Nanobody variants against the sigma factor-binding protein Crl

Target, Crl from Enterobacterales: MTSSLNPTRGKLLKRFAQIGPYIREQQCQESQFFFDCLAVCVNKKVVPEKREFWGWWMKLERNNEQLIYHYQIGLFDKNGDWIHQNISKNDVAESINETLIRFHQFLKTAVSELEMTLIPDEKMNKFPLPIQP

Starting nanobody, numbered sequentially along its chain: QLQLVESGGGLVQAGGSLRLSCTASGSALLMGWFRQGPGKEREFVAVIFGSSGHTLYVDSVKGRFTISRDNAKNTLYLQMNSLKSEDTAVYYCAAYDIENSQWYPYWGKGTRVTVSS

Here is the predicted structure of the unmutated complex.
């Protein structure tokens, strides 16, 4: 006898908040969850409201028991927008990607605990994040 | 297009050791080992970052496996100690670059490891 039904949106939000300070509830929708990480400040000498950050964002789209993820690495600009921008191979790129890989690992664990499946969006690319369920 | 060539696989008795090598045709930001056991999906084993040297392992191999890399030779290693029958798999070398703001993996053809009891 199974003890659980499909999790509610509220249960998902609560569990995702426990991963860390990544979820942006104001940007979430009925079946979509949004996370981001402002991992590396571009220039700390700029006033706080004009600072830009290298980092990443991730969206989850719920389809029944599946959560389909799509992520991008990029720049959070001074206007508060994520910009599609490739990061060169360097220590900054490694730092950002370590946070994303670790987040994905925690997310995989959370999704599994909720008896759901985390799968990559086919439109993203043919090759998902390095650490898979 | 990055090319990866694994070597070092073979037949070994349980409790034994084996060292895998993977030579890459160029540098990569992230390198790692994955494995695929009979009838199973490919699973993560270990990764290592090129500049920081930080490593991550799947729990089942912690304390038994050690990943390392020689950046001058573009070579990745996996030292496997205290091998168990459940470690039997094809081991794949992986290297990752970033393309279109996303990770893009390159895979080797794999090297077979068989652990006999």
């Amino acid at each position: 006898m199974t003890s659980s039904l499909n999790p509610t949106r509220g249960k998902l939000l609560k569990r995702f908040a426990q991963i860390g300070p990544y979820i942006r509830e104001q940007q979430c929708q009925e079946s979509q969850f949004f996370f981001d990480c402002l991992a590396v400040c571009v220039n700390k000498k700029v006033v706080p409201e004009k600072r830009e950050f290298w980092g990443w964002w991730m969206k989850l789209e719920r389809n029944n028991e599946q959560l389909i993820y799509h992520y991008q690495i990029g720049l959070f600009d001074k206007n508060g927008d994520w910009i599609h921008q490739n990061i060169s191979k360097n220590d900054v790129a490694e730092s950002i990607n370590e946070t994303l890989i670790r987040f994905h690992q925690f997310l995989k664990t959370a999704v599994s605990e909720l008896e759901m499946t985390l799968i990559p969006d086919e439109k993203m690319n043919k090759f998902p994040l390095p650490i898979q369920p | 297009q990055l090319q990866l060539v694994e070597s070092g696989g073979g037949l070994v008795q349980a409790g034994g050791s084996l060292r895998l090598s993977c030579t890459a045709s160029g540098s990569a930001l992230l390198m790692g080992w994955f494995r695929q056991g009979p009838g199973k999906e490919r699973e993560f084993v270990a990764v290592i970052f090129g500049s920081s040297g930080h490593t991550l392992y799947v729990d089942s191999v912690k304390g038994r496996f050690t990943i390392s890399r020689d950046n001058a030779k573009n070579t990745l290693y996996l030292q496997m100690n205290s091998l168990k029958s459940e470690d039997t798999a094809v081991y794949y070398c992986a290297a990752y670059d970033i393309e279109n703001s996303q990770w893009y993996p390159y895979w080797g053809k794999g090297t077979r490891v068989t652990v006999s009891s």

Every structure and binding outcome here comes from computation, and none from measurement.

The binder's Phe49, in CDR2, rests against the target's Glu94, Glu98 and Ile101, while its Ser51 hydrogen-bonds to the target's Asp91 and Glu94. What does Phe49→Glu + Ser51→Arg do?

Result: The pair is predicted to diminish binding greatly, and no reliable pose emerges. A glutamate facing two target glutamates is probably repelled, though either edit could be responsible.

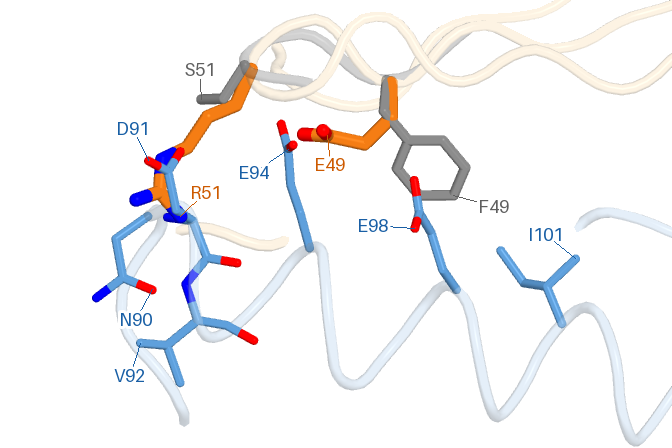
Phe49→Glu + Ser51→Arg laid onto the earlier pose, with old side chains gray, new ones orange and target residues, including Asp91, Glu94 and Glu98, blue. The close-ups each come from a single predicted structure, whose polar contacts are dashed; only those that persist from model to model count as bonds in the text.

Further along CDR2, His54 lies against the target's Glu98. How does His54→Ser fare?

Result: This candidate is a poorer predicted binder than the start and cannot be placed with confidence. Serine may be too short to cover Glu98 as the histidine ring does.

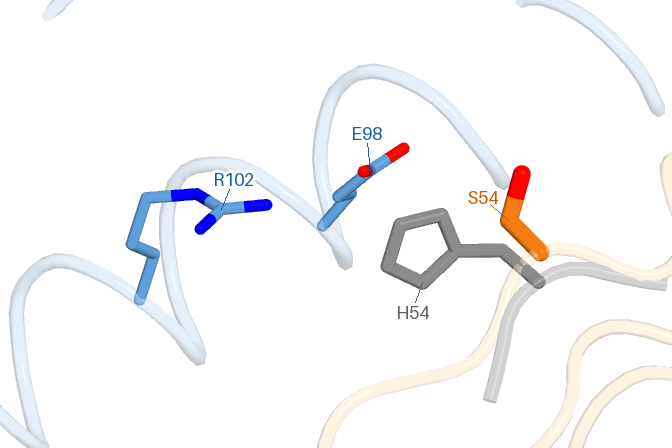
His54→Ser beside the target's Glu98 and Arg102.

In CDR3, Asn100 grazes the target's His84 and Asn86. The binder's Gln102 sits against the target's Tyr71, Met124 and Asn125, hydrogen-bonding to Asn125 and the Tyr71 backbone. What follows from Asn100→Tyr + Gln102→Lys?

Result: The candidate is a far poorer predicted binder, with no dependable pose. Lysine cannot reproduce an amide's combined donor and acceptor, and tyrosine adds bulk, but the two effects cannot be separated.

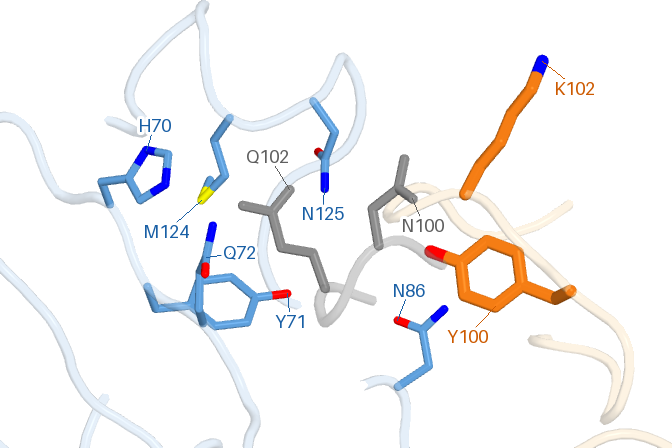
Asn100→Tyr + Gln102→Lys laid onto the earlier pose, near the target's Tyr71, Asn86, Met124 and Asn125.

The binder's Ser51 makes its hydrogen bonds to Asp91 and Glu94 near the beginning of a target helix. What happens with Ser51→Leu?

Result: Leucine is predicted to boost binding, and this becomes the best design so far. It lies against the target's Asn90, Asp91 and Glu94 and keeps the backbone hydrogen bond to Glu94. Broader packing apparently outweighs losing both the hydroxyl's bonds and one from the binder's Ser52 to the target's Glu98. Even charged residues have carbon atoms for a leucine to cover.

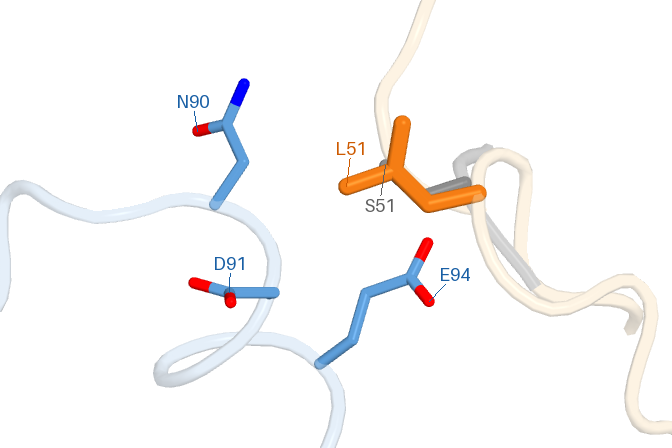
Ser51→Leu beside the target's Asn90, Asp91 and Glu94.

With the binder's Leu51 now covering the target's Asn90, Asp91 and Glu94, how does Leu51→Glu compare?

Result: Glutamate makes a poorer predicted binder. It keeps only the packing and backbone bond with Glu94, and the binder's Leu29 loses touch with that same residue. Repulsion from the acidic helix is a likely cause.

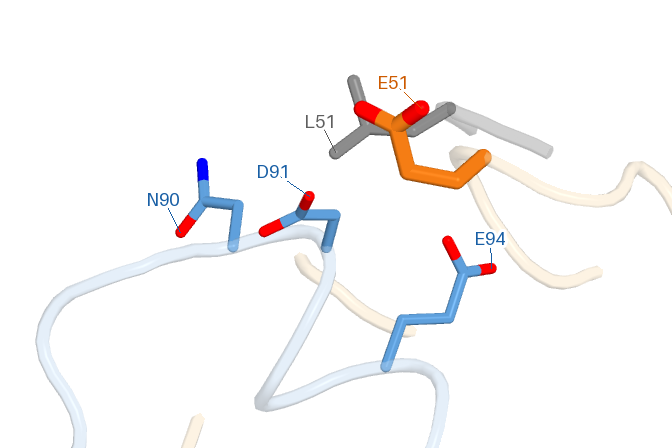
Leu51→Glu with the target's Asn90, Asp91 and Glu94.

What about Leu51→Ala, which offers those same three target residues a small, uncharged side chain?

Result: This edit is also predicted to diminish binding. The backbone bond to the target's Glu94 survives, but all of leucine's packing disappears, and a new contact between the binder's Trp103 and the target's Ile73 does not compensate. Position 51 seems to need reach as well as nonpolar character.

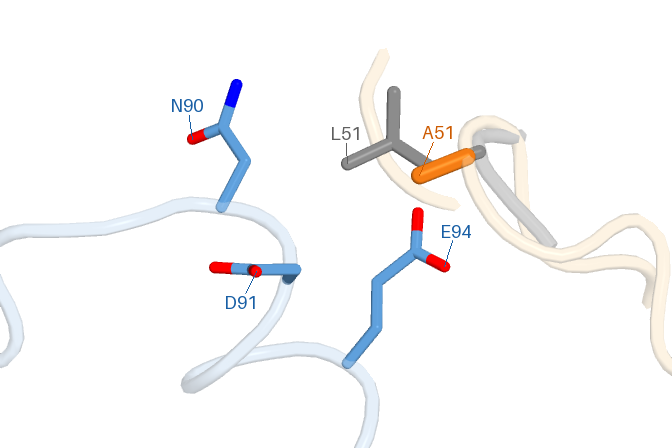
Leu51→Ala near the target's Asn90, Asp91 and Glu94.

Next door, the binder's Ser52 hydrogen-bonds to the target's Glu94 through both backbone and side chain. What is the effect of Ser52→Tyr?

Result: The candidate is a much poorer predicted binder and has no trustworthy pose. Tyrosine carries its hydroxyl much farther out, so it probably cannot take serine's place in the tight turn around Glu94.

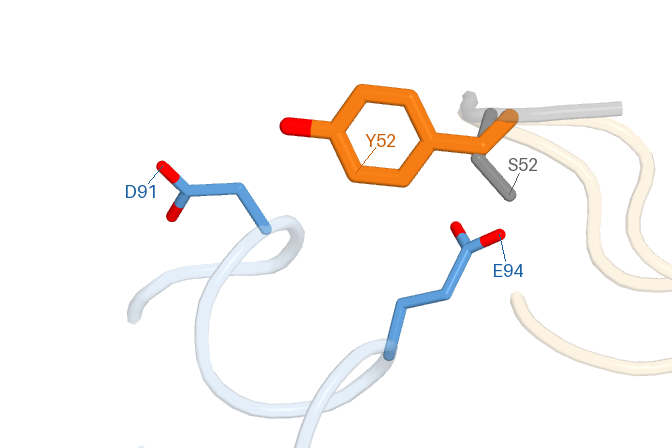
Ser52→Tyr beside the target's Asp91 and Glu94.

In the best design so far, Phe49 spans the target's Glu94, Asn97, Glu98 and Ile101. How does Phe49→Leu fare?

Result: It is predicted to diminish binding sharply, leaving the pose uncertain. Hydrophobicity alone appears insufficient here, and the broad, flat ring may be needed to bridge successive turns of the helix.

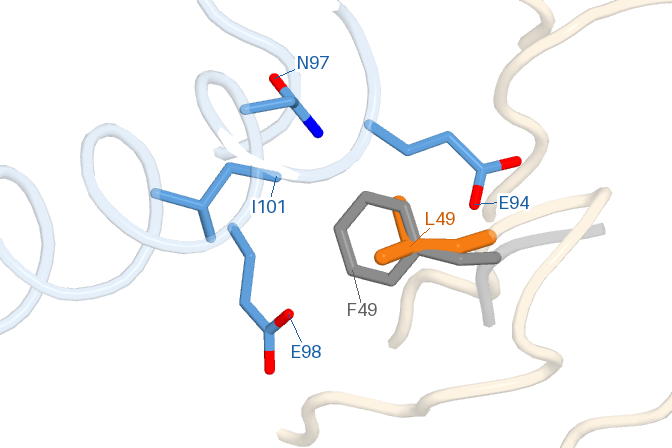
Phe49→Leu with the target's Glu94, Asn97, Glu98 and Ile101.

Leu29 in CDR1 touches the target's Asn90 and Glu94, which the binder's Leu51 also covers, along with Asp91. What does Leu29→Ile + Leu51→Arg do?

Result: Together they give a far poorer predicted binder with no convincing placement, although arginine complements the helix's charge. Isoleucine's branching near the backbone or arginine's long, charged side chain could disturb this shared patch.

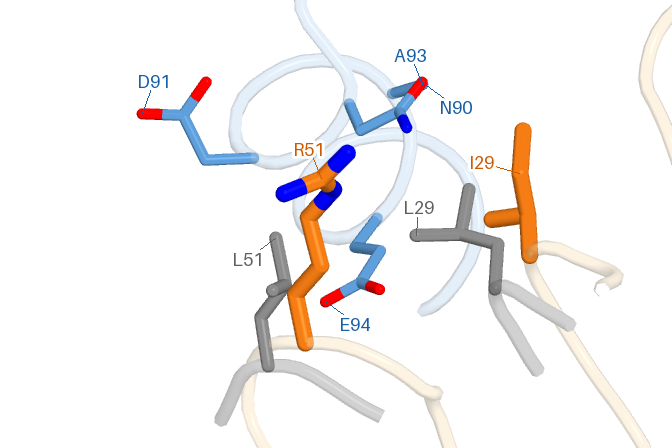
Leu29→Ile + Leu51→Arg near the target's Asn90, Asp91, Ala93 and Glu94.

Pro105, late in CDR3, rests on Leu129 in a target loop. What happens with Pro105→Leu?

Result: Predicted binding is about the same, and the edit is not kept. Leucine finds no lasting contact and the pose moves, with the binder's Leu30 gaining the target's Asn97 while its Phe49 leaves the target's Ile101. These changes may roughly cancel.

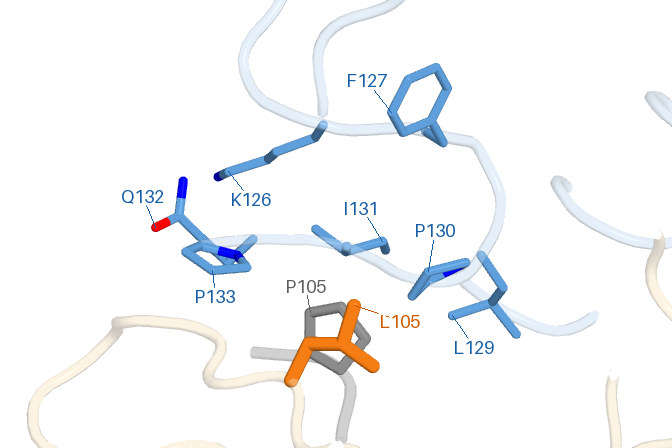
Pro105→Leu by target residues including Phe127, Leu129 and Pro130.

In CDR3, Ile98 now touches the target's Ala93, and Asn100 has no consistent partner. How does Ile98→Phe + Asn100→Met compare?

Result: The pair is predicted to boost binding, and both edits are carried forward. Phe98 reaches the target's Ile73, Ala93 and Asn97, while Met100 only brushes the target's Asn86. The binder's Phe34 and Val47 also gain contact with the target's Ile131, and its Leu56 with the target's Gln105. A ring bridging strand and helix is a plausible reason, but methionine's share is unknown.

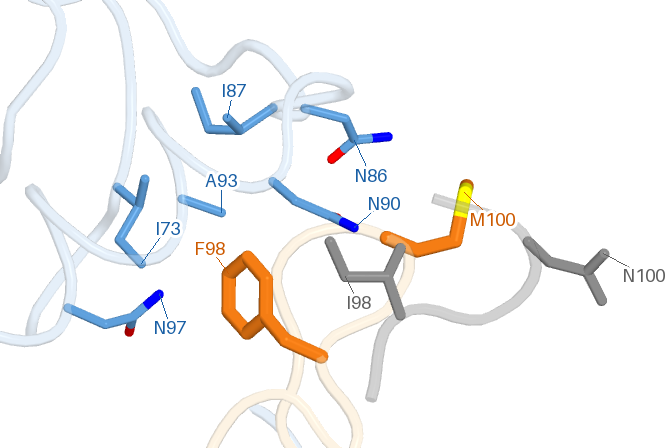
Ile98→Phe + Asn100→Met near the target's Ile73, Asn86, Ala93 and Asn97.

With the binder's Phe98 against the target's Ile73, Ala93 and Asn97, what follows from Phe98→Pro?

Result: Proline yields a poorer predicted binder. It merely skims the target's Asn90, and in the shifted pose the binder's Val47, Phe49 and Leu56 lose the target's Ile131, Ile101 and Gln105, respectively. Proline probably leaves the ring's space unfilled and may also bend CDR3.

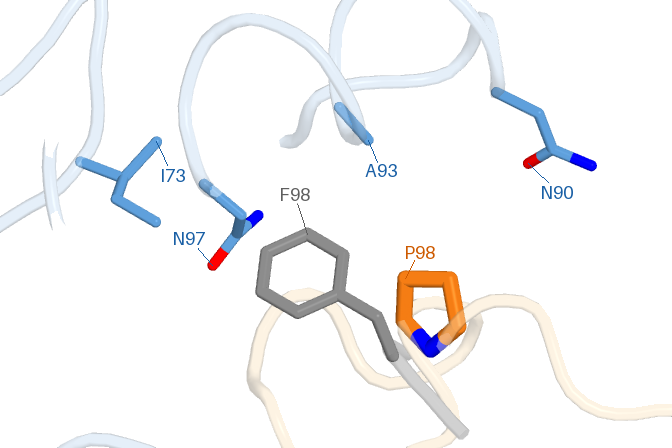
Phe98→Pro with the target's Ile73, Asn90, Ala93 and Asn97.

The binder's Ser101 lightly touches the target's Gln85, Asn86 and Ile87, while its Phe98 holds the patch just described. What does Phe98→Leu + Ser101→Arg do?

Result: These edits are predicted to diminish binding. Leu98 keeps the target's Ala93 and Asn97 but misses Ile73, and Arg101 only grazes the target's His84 and Asn86. The binder's Val47 and Leu56 again lose contacts. Leucine's shorter reach would explain the outcome, though arginine may contribute.

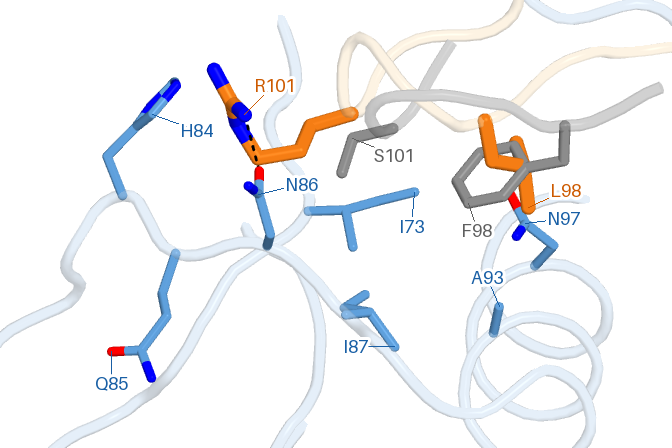
Phe98→Leu + Ser101→Arg near the target's Ile73, His84, Asn86, Ala93 and Asn97.

Glu99 in CDR3 makes no sustained contact with the target. What is the effect of Glu99→Ile?

Result: The candidate is a far better predicted binder and becomes the best design so far. Isoleucine has no steady partner either, so direct contacts do not explain this. Elsewhere, the binder's Phe34 and Leu56 gain the target's Gln132 and Ile131, respectively, while its Gln102 leaves the target's Asn125. Removing a negative charge may ease the approach to the acidic helix, or isoleucine may steady CDR3.

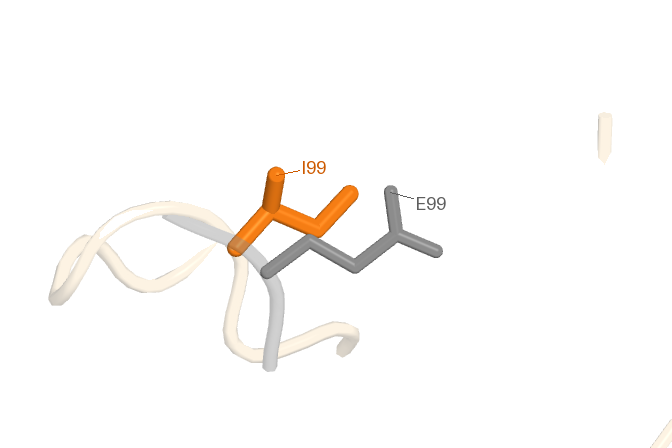
Glu99→Ile, with no target residue close enough to be drawn.

The binder's Pro105 now lies against the target's Phe127. How does Pro105→Gly fare?

Result: Glycine is predicted to diminish binding greatly. It holds no contact, and the binder shifts: its Leu51 leaves the target's Asn90, and its Ser52 side chain trades the target's Glu94 for Glu98. Leucine at 105 also lost contact but was tolerated in an earlier design, so glycine's flexibility is the likelier problem.

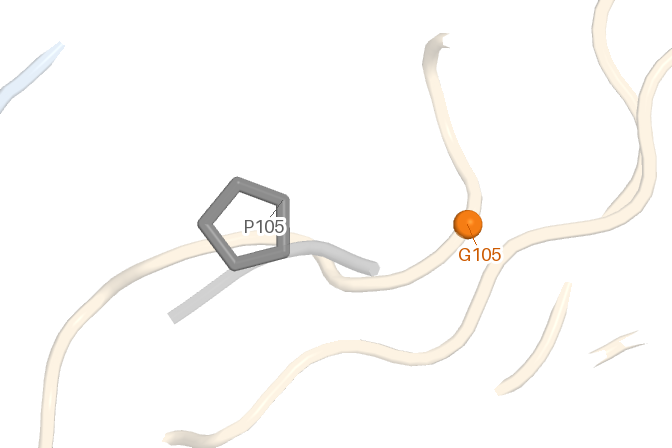
Pro105→Gly, with the old binder laid onto the new pose and no target residue near enough to draw.

The binder's Leu51 still covers the target's Asn90, Asp91 and Glu94. What happens with Leu51→Arg alone?

Result: Arginine makes a much poorer predicted binder. It retains the same packing partners and backbone bond, so local contacts do not explain the drop. Farther away, the binder's Thr55 loses its backbone bond to the target's Arg102, and its Leu56 leaves the target's Ile131. Partly burying a charge without new hydrogen bonds may be costly, which could also have hurt both earlier candidates containing Arg51.

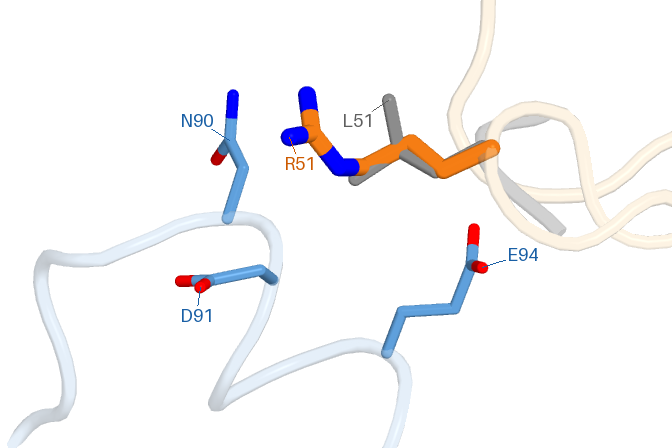
Leu51→Arg beside the target's Asn90, Asp91 and Glu94.

On either side of CDR2, Val47 touches the target's Ile131, and Leu56 nestles among the target's Ile101, Arg102, Gln105 and Ile131. How does Val47→Leu + Leu56→Trp compare?

Result: The combination is predicted to diminish binding severely. Leu47 still meets Ile131, but Trp56 touches only the target's Glu98 and Ile101, and the binder's Thr55 loses its bond to the target's Arg102. Tryptophan may be too bulky for the space between helix and loop, although neither edit is tested alone.

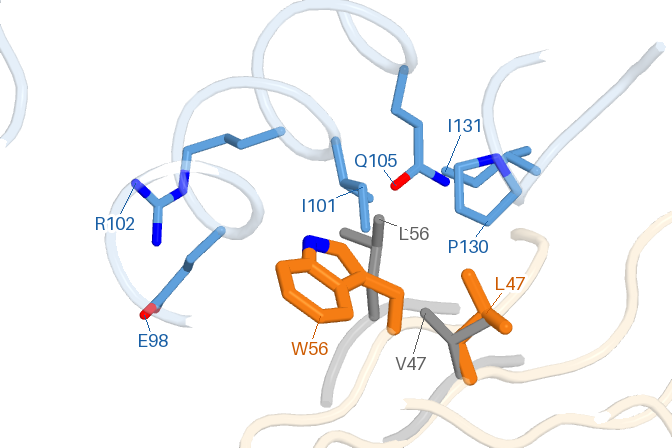
Val47→Leu + Leu56→Trp near the target's Glu98, Ile101, Arg102, Gln105 and Ile131.

Trp103 in CDR3 hydrogen-bonds to the target's Asn97 and presses against both it and Pro130. What does Trp103→Tyr do?

Result: Predicted binding is essentially unchanged, and tryptophan stays. Tyrosine preserves those interactions and adds the target's Tyr71, Ile73 and Leu129, while the binder's Phe34 and Leu56 lose the target's Gln132 and Ile131. Either aromatic hydrogen-bond donor seems to serve.

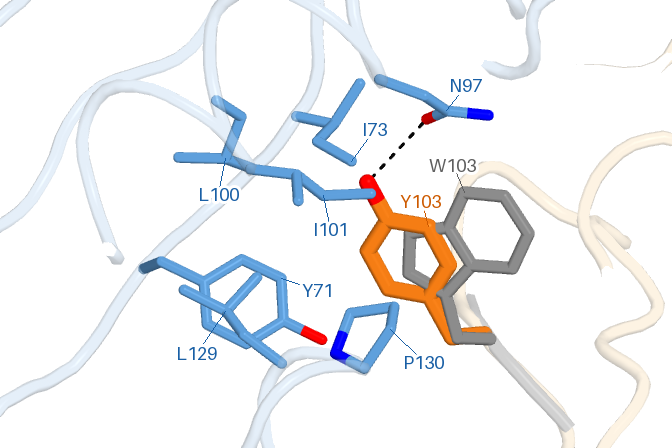
Trp103→Tyr among the target's Tyr71, Ile73, Asn97, Leu129 and Pro130.

The best design overall carries Ser51→Leu + Ile98→Phe + Glu99→Ile + Asn100→Met and is a far better predicted binder than the start.

Its sequence: QLQLVESGGGLVQAGGSLRLSCTASGSALLMGWFRQGPGKEREFVAVIFGLSGHTLYVDSVKGRFTISRDNAKNTLYLQMNSLKSEDTAVYYCAAYDFIMSQWYPYWGKGTRVTVSS

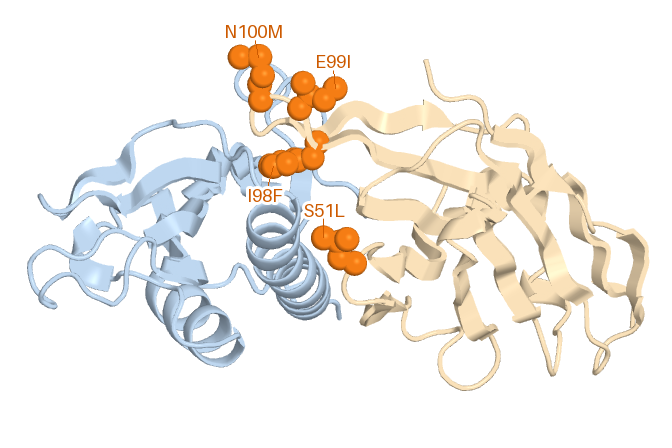
The whole final complex, with the target pale blue, the binder pale orange and side chains that differ from the start as orange spheres.

The predictions favor a binder that covers Crl's helix from Asn90 to Gln105 with well-fitted nonpolar side chains while hydrogen-bonding to its Glu94. In and around CDR2, that means phenylalanine at 49, leucine at 51, a small serine at 52, histidine at 54 and probably leucine at 56. In CDR3, they favor phenylalanine at 98, isoleucine over glutamate at 99, and tryptophan or tyrosine at 103 to bond with the target's Asn97. The binder's Phe34, Phe44, Val47 and Tyr96 complete the modelled interface against the target loop around Pro130 and Ile131.

The predictions argue against either charge or an alanine at binder position 51, smaller side chains at 49 or 54, a bulky ring at 52, proline at 98 and glycine at 105. They also disfavor enlarging 47 and 56 together, and pairing tyrosine at 100 with lysine at 102. Although the helix is acidic, no candidate that adds arginine or lysine is a better predicted binder.